User: The target is a cyanovirin-N domain-containing protein from Rhizoctonia solani.

Target sequence: MPDLRSFDTCQNMRIKQYNWLVATTTTHSGQEAESEIDLNEFIGMGGVKAYWGGRNLSLFSTHLRMDGTVLQFTMVKMSGPKYDPIIEYEDGSINLKEHIWVDHEGKLVYVS

Starting minibinder sequence: GKEEKAKIVLKLLEFLVEVLEERKDKYKDIYEFFKELLDEVKKMSKKKRVRTLLRFRSFIILKAENYFGSDPNVMKKVYEILNQ

Folding the sequences together gives this model.
Amino acid sequence: MPDLRSFDTCQNMRIKQYNWLVATTTTHSGQEAESEIDLNEFIGMGGVKAYWGGRNLSLFSTHLRMDGTVLQFTMVKMSGPKYDPIIEYEDGSINLKEHIWVDHEGKLVYVS
Amino acid sequence: GKEEKAKIVLKLLEFLVEVLEERKDKYKDIYEFFKELLDEVKKMSKKKRVRTLLRFRSFIILKAENYFGSDPNVMKKVYEILNQ
Repeated sequence: MPDLRSFDTCQNMRIKQYNWLVATTTTHSGQEAESEIDLNEFIGMGGVKAYWGGRNLSLFSTHLRMDGTVLQFTMVKMSGPKYDPIIEYEDGSINLKEHIWVDHEGKLVYVS
Repeated sequence: GKEEKAKIVLKLLEFLVEVLEERKDKYKDIYEFFKELLDEVKKMSKKKRVRTLLRFRSFIILKAENYFGSDPNVMKKVYEILNQ
């Protein structure tokens, strides 16, 4: 089984193309690598916070950015009737080290 | 007035749906959201359609900038539509 390393071991964590986490990782042999993972595949926006195991984080958020291992963003909250919403904004965050790891080959992986 | 502003938003929504459709494998979720909104506003009475488009105006503009802010060809057209 591959040894998974903490997301804490990565450097230069940033958001590209709005929904992609990009980081500099290290392979098991010590080589640096660049890896990307699509946050929309496993983070959703529900109610008043982001949650793991959902989808489409970027649809209802803006200003996604990294602060260390923590993804920070502004939520786009819609309430009221589906086609007559009130739209409000509220800051949110989610610590990506909770479920993002680095595999043996230096690839970012989501572990549920 | 409100009708004129809503017509501008409708044109913007139509344009963004076209752009997203060409790229829907990358932008599936926003494409589906905007396509559904476009299809539904076309079924609404004029009064409800105007209200709905104005409610979504800021969101539509925000998402255009979020996804296409670094694409000068798309953004040029977005701003041309908004400045009619």

All structures and outcomes here come from computation, with no affinity measured.

The first design makes R55→H and Y67→L in the binder's second helix. Binder R55 forms a salt bridge with target D84, while Y67 lies against target Y18 and hydrogen-bonds to target S58. Is this predicted to improve on the start?

Model: No, it is a large predicted step backward, with no reliable placement on the target. Histidine is shorter than arginine and mostly uncharged, and leucine cannot hydrogen-bond through its side chain. Either could matter, and the start stays.

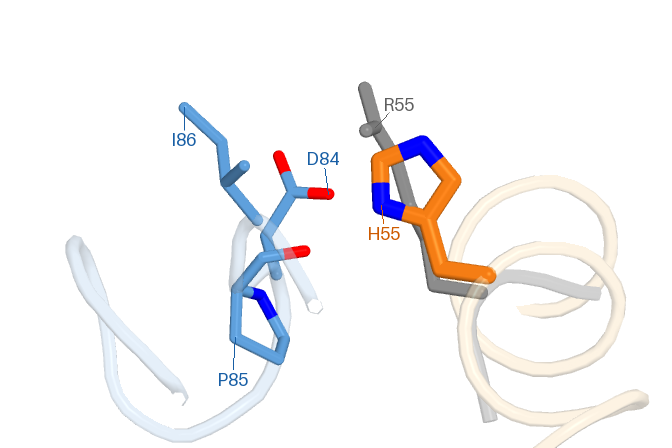
Binder R55→H near target D84, P85 and I86, with the old side chain gray, the new one orange and target residues blue. Dashes in these pictures mark polar contacts in a single prediction; the text goes by what most predictions agree on, which may be fewer bonds.

User: Next come K7→E, K47→E and L62→A. Neither lysine keeps contact with the target, and L62, in the second helix, touches target T62. Does predicted binding go up, down or stay flat?

Model: Down, sharply, and the complex is too uncertain to read. Alanine may leave a gap beside target T62, but the two charge reversals could also be responsible.

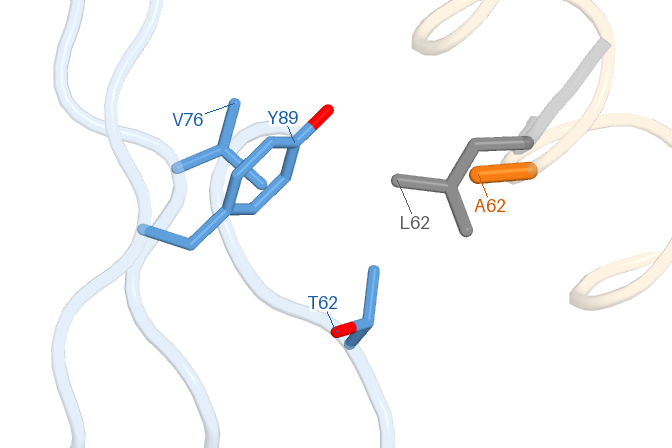
Binder L62→A with target T62, V76 and Y89.

User: Consider F33→I and E40→M in the first helix, with F59→D in the second. F33 rests on target L59, F60 and M78, E40 on target Y83, and binder F59 on target V76 and M78. How does this bind compared with the start?

Model: It is predicted to bind far more weakly, with no dependable binding arrangement. Two rings leave a hydrophobic patch and a charge enters it, which is plausibly costly, though the edits cannot be separated.

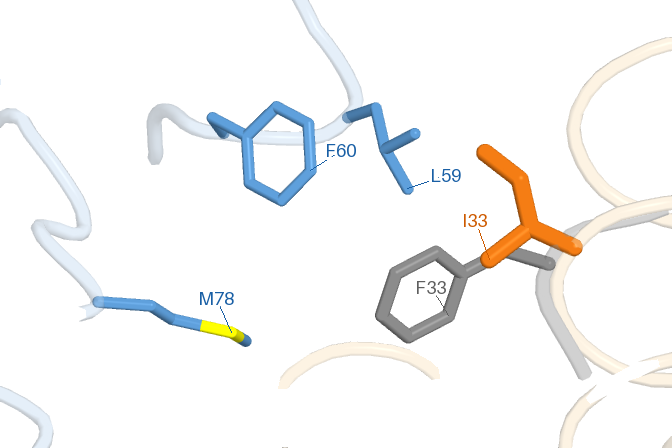
Binder F33→I, laid onto the earlier design's pose, with target L59, F60 and M78.

User: R51, in the second helix, leans on target D84 and forms a salt bridge with it. Is R51→P a predicted improvement?

Model: No, a step backward. P51 makes no lasting target contact. The lost charge pair is a likely cause, and proline may also disturb the helix.

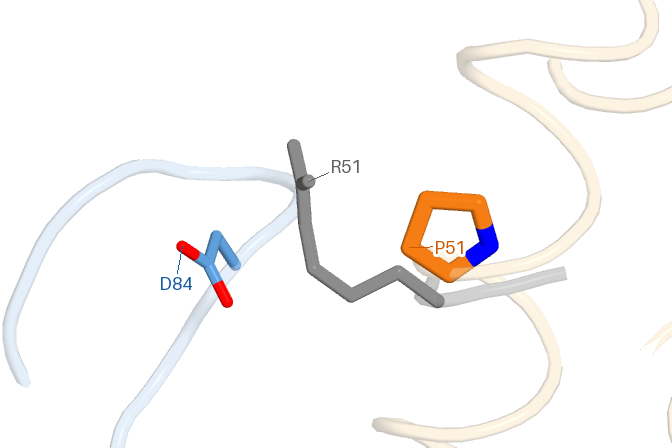
Binder R51→P with target D84.

User: N66, also in the second helix, touches target Y18 and hydrogen-bonds to it and to target T62. With N66→Q, is the prediction up, down or flat?

Model: Up, making this the best design so far. Q66 sits against target Y18 and T62 and hydrogen-bonds to the backbone of target S58 and S61, while binder L62 gains contact with target Y89. One extra methylene probably lets the amide reach that backbone.

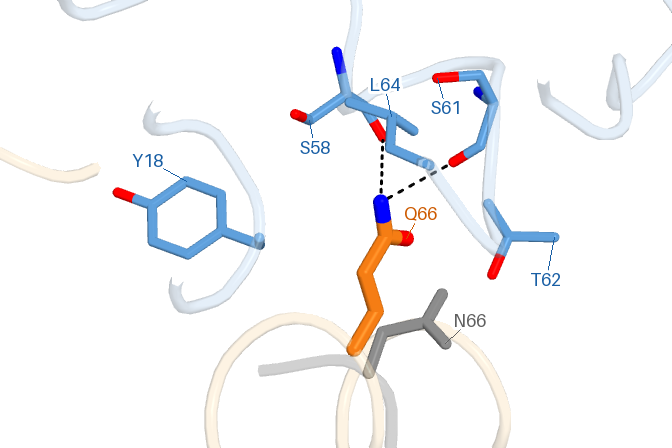
Binder N66→Q with target Y18, S58, S61, T62 and L64.

User: Keeping Q66, take D29→V and E36→H in the first helix. D29 touches and hydrogen-bonds to target N56. E36 forms a salt bridge with target K82 and a hydrogen bond with target Y83. How does binding compare?

Model: It is predicted to bind about as well, and neither edit is kept. V29 still touches target N56, H36 only grazes target Y83, and binder F56 loses that tyrosine. The lost polar bonds seem to add little, perhaps because water competes for them.

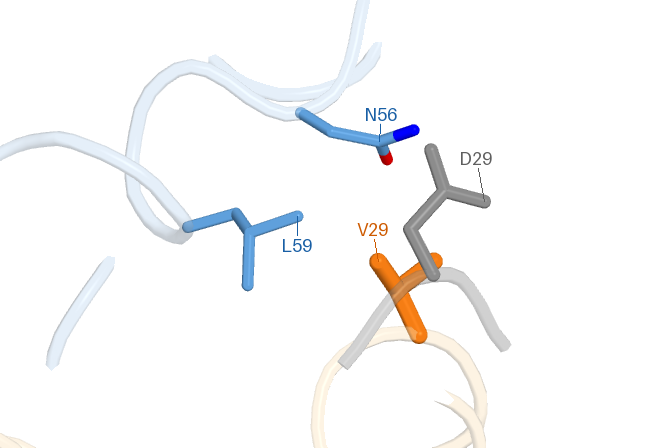
Binder D29→V with target N56 and L59.

User: Now D29→E comes with Q66→N, changing the residue bonded to target N56 and the one bonded to the backbone of target S58 and S61. Is that predicted to beat the best design so far?

Model: No, it falls behind. E29 touches target N56 without the hydrogen bond, and N66 only skims its neighbours. The shorter amide is a likely contributor, since asparagine already ranks below glutamine when nothing else differs.

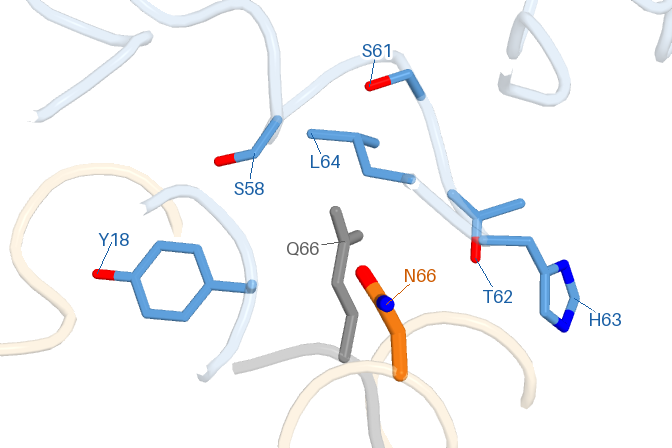
Binder Q66→N with target Y18, S58, S61, T62, H63 and L64.

User: Binder S58, in the second helix, hydrogen-bonds to target Y89, and Y67 lies against target Y18. Do S58→T and Y67→S send predicted binding up, down or leave it flat?

Model: Flat, so neither is kept. T58 rests on target Y89, and S67 hardly reaches target Y18. Binder D29 and I30 now contact Y18, which may make up for the missing ring.

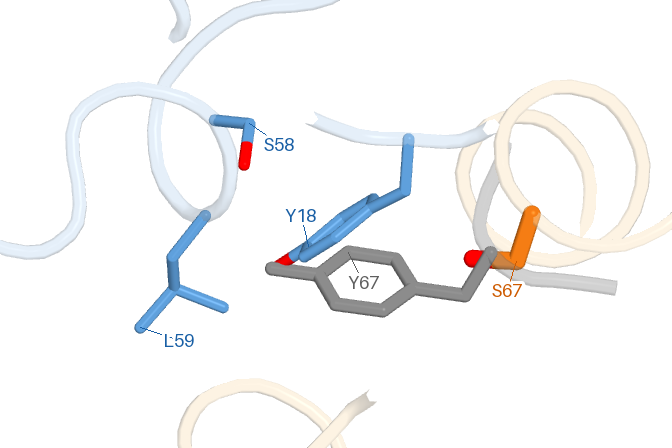
Binder Y67→S with target Y18, S58 and L59.

User: E40 lies against target Y83. How does E40→D compare with the best design so far?

Model: It is predicted to bind more weakly. D40 keeps the contact and adds a hydrogen bond to target Y83, but binder E36 loses its own bond to that residue, and binder R55 loses one to the backbone of target P85. The shorter acid may gain its bond at the expense of these others.

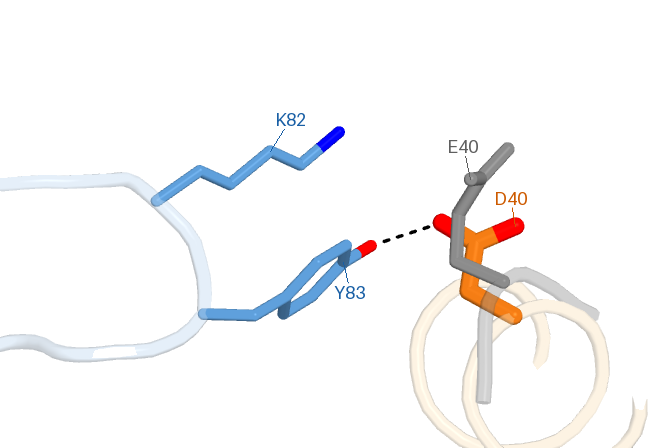
Binder E40→D with target K82 and Y83.

User: E36→D shortens the acid that pairs with target K82 and hydrogen-bonds to target Y83. Is it a predicted improvement?

Model: No, roughly equal, and E36 stays. D36 loses both bonds and just brushes target Y83. Binder T52 stops pressing on Y83, while binder R55 gains a hydrogen bond to the backbone of target D84. Again, the K82 salt bridge looks dispensable.

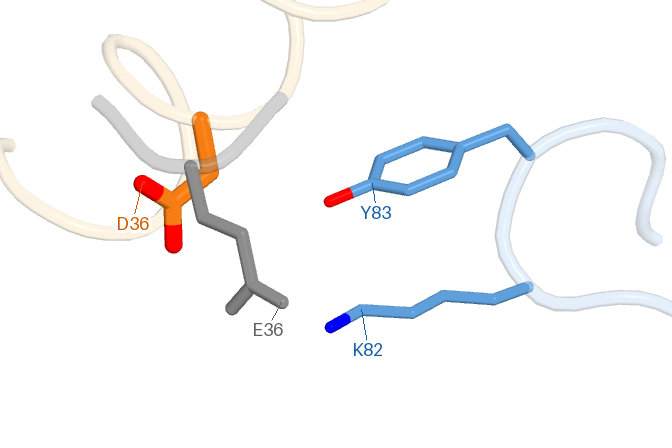
Binder E36→D with target K82 and Y83.

User: Q66 touches target Y18 and T62 and bonds to the backbone of target S58 and S61. For Q66→I, is predicted binding up, down or flat?

Model: Down. I66 contacts only target H63, and binder F33 loses target M78. A branched hydrocarbon cannot replace the amide's hydrogen bonds, which likely explains the drop.

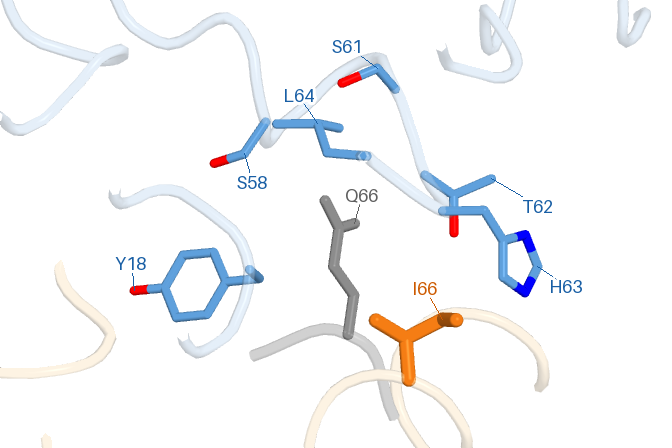
Binder Q66→I with target Y18, S58, S61, T62, H63 and L64.

User: Take E36→F, F56→I and Y67→F. E36 bonds to target K82 and Y83, and Y67 touches target Y18. F56, in the second helix, nestles against target M78, Y83, P85 and I87. How does this design bind?

Model: Far more weakly than the best design so far, by prediction. F36 rests on target K82 and Y83 and F67 keeps target Y18, but I56 scarcely reaches target P85 and I87. Contacts form elsewhere, while binder F33, R51 and T52 each lose one. Since other edits at 36 and 67 can be tolerated, the missing ring at 56 is the main suspect, though it is not tested alone.

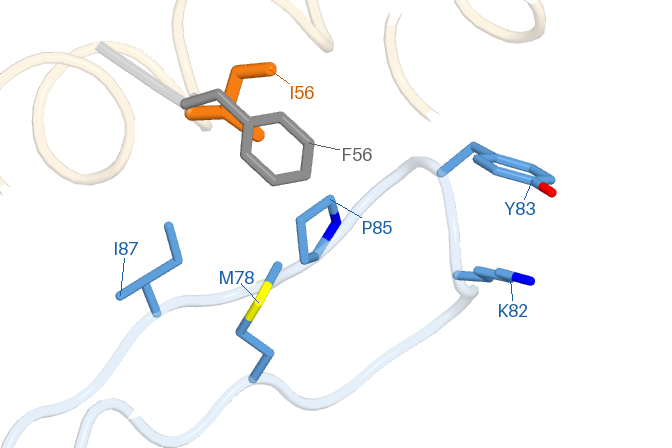
Binder F56→I with target M78, K82, Y83, P85 and I87.

User: K26, in the first helix, only grazes target Y18. Is K26→H predicted to be an improvement?

Model: No, about equal, so K26 stays. Histidine touches target Y18 just as lightly, suggesting that neither side chain contributes much.

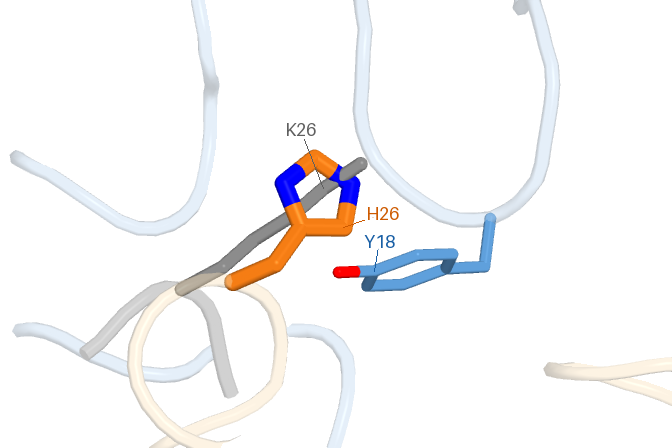
Binder K26→H with target Y18.

User: E40→F and Y67→A replace the residues lying against target Y83 and Y18, respectively. Is the prediction up, down or flat?

Model: Far down, with no trustworthy docking of the binder. Serine at 67 is tolerated alongside S58→T, so crowding of target Y83 by F40 is a possible cause, but no contacts are available to confirm it.

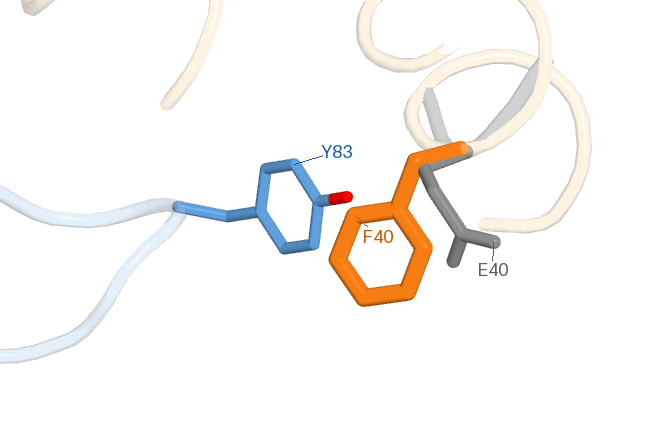
Binder E40→F, laid onto the earlier design's pose, with target Y83.

User: F56→Y changes the ring against target M78, Y83, P85 and I87, and Q66→L changes the amide bonded to target S58 and S61. How does binding compare?

Model: It is predicted to be weaker. Y56 adds a hydrogen bond to the backbone of target K82 but loses target I87. L66 touches target Y18 and T62 without any hydrogen bonds, and binder L62 leaves target Y89. Losing the amide fits the isoleucine result, though Y56 may share the cost.

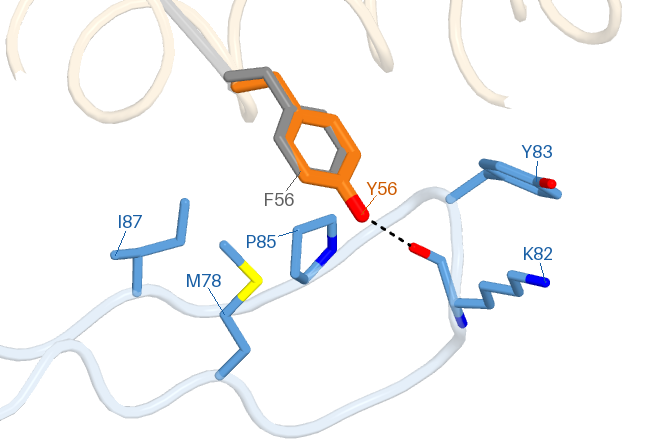
Binder F56→Y with target M78, K82, Y83, P85 and I87.

User: Next are D29→E, S58→H and Q66→H. The old residues hydrogen-bond to target N56, target Y89 and the backbone of target S58 and S61, respectively. Is this a predicted improvement?

Model: No, a step backward. E29 keeps its bond and also touches target L59, which binder F33 loses. H58 rests on target Y89, and H66 on target Y18 and T62. The backbone bonds from 66 are gone again, a plausible cause among several.

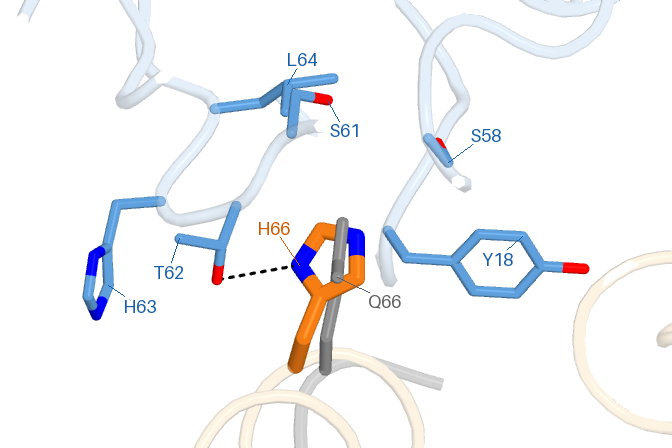
Binder Q66→H with target Y18, S58, S61, T62, H63 and L64.

User: Now D29→E comes with R55→K. D29 bonds to target N56, while binder R55 pairs with target D84 and hydrogen-bonds to the backbone of target P85. Is predicted binding up, down or flat?

Model: Up, and this becomes the best design so far. E29 touches target N56 and forms a salt bridge with the target's R55. K55 keeps both of the arginine's bonds and also lies against target D84 and P85, although binder F56 loses target Y83. The added charge pair or the snugger lysine could explain the gain.

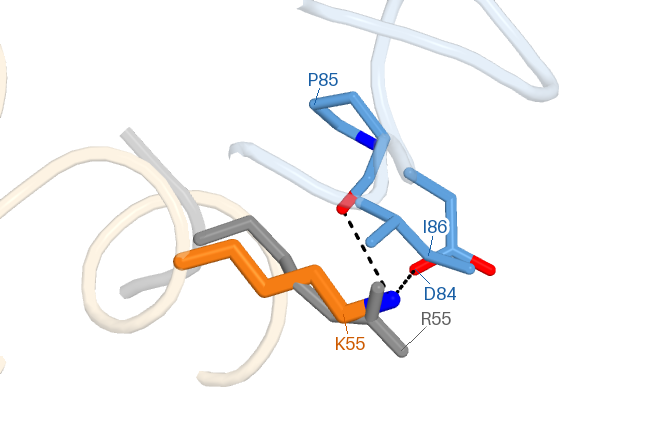
Binder R55→K with target D84, P85 and I86.

User: From that design, E29→D, E36→D and Q66→N shorten three side chains. E29 pairs with target R55, E36 bonds to target K82 and Y83, and Q66 bonds to the backbone of target S61. How does this bind?

Model: It is predicted to bind much more weakly. D29 keeps the salt bridge, D36 hardly meets target Y83, and N66 hydrogen-bonds to target Y18 and T62 instead of S61. Amid other shifts, binder F33 loses target M78 and binder F56 loses target I87. Asparagine at 66 probably contributes, but the contacts do not clearly explain so large a drop.

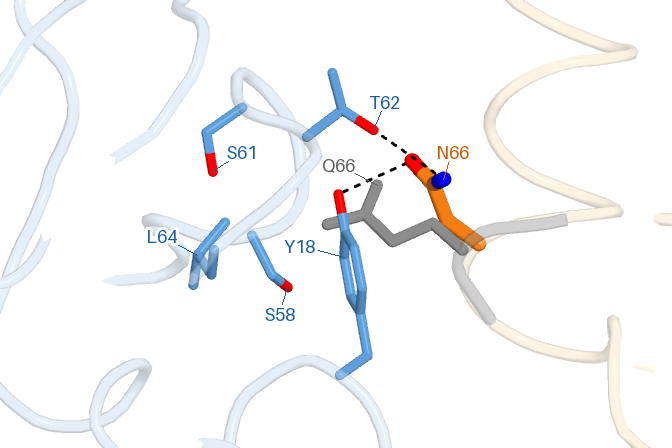
Binder Q66→N with target Y18, S58, S61, T62 and L64.

User: Take I30→L, F33→Y and S58→R on the design carrying E29, K55 and Q66. I30 touches target L59, F33 touches target L59, F60 and M78, and binder S58 hydrogen-bonds to target Y89. Is this a predicted improvement?

Model: Yes, an improvement, and all three are kept. L30 retains target L59, Y33 covers target F60 and M78, and R58 lies against target Y89. Binder F59 gains a hydrogen bond from its backbone to Y89 and Y67 gains one to target S58, while binder T52 stops pressing on target Y83. Fuller engagement of Y89 may help, but no single edit can be credited.

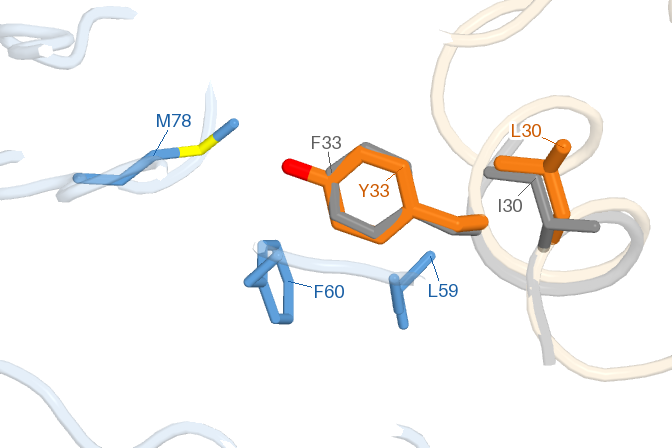
Binder F33→Y and I30→L with target L59, F60 and M78.

User: Which design is best overall, and what does this target want from a binder?

Model: That last design is best, with a confidently modelled interface and a prediction far better than the start's. It carries D29→E, I30→L, F33→Y, R55→K, S58→R and N66→Q.

Final sequence: GKEEKAKIVLKLLEFLVEVLEERKDKYKELYEYFKELLDEVKKMSKKKRVRTLLKFRRFIILKAEQYFGSDPNVMKKVYEILNQ

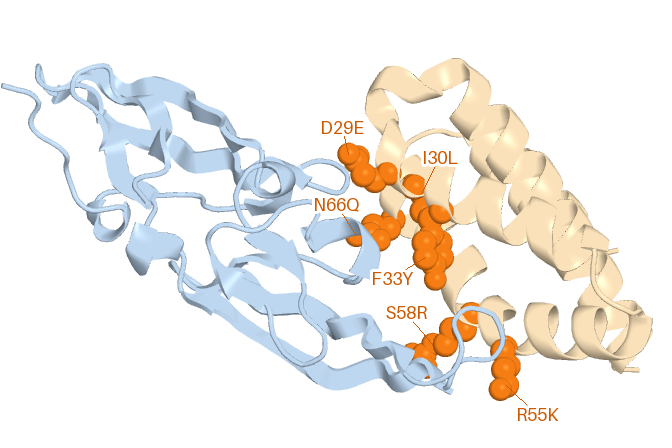
The final complex, with the target pale blue, the binder pale orange and side chains that differ from the start as orange spheres.

The predictions favor aromatic rings at binder 33, 56 and 59, with leucine at 30, covering target L59, F60, V76, M78, P85 and I87, although these positions are only changed in groups. They favor positive side chains at binder 51 and 55 beside target D84, and glutamine at 66 to reach the backbone around target S61. Glutamate suits binder 40, against target Y83. The best design also has glutamate at 29 by target N56, and arginine at 58 and leucine at 62 against target Y89. Binder 26 and 36 appear more forgiving.

The predictions disfavor proline at binder 51, aspartate at 40, and a shorter or nonpolar side chain at 66. Less certainly, they argue against a bulky ring at 40, removing the central rings, or placing a charge in the hydrophobic patch.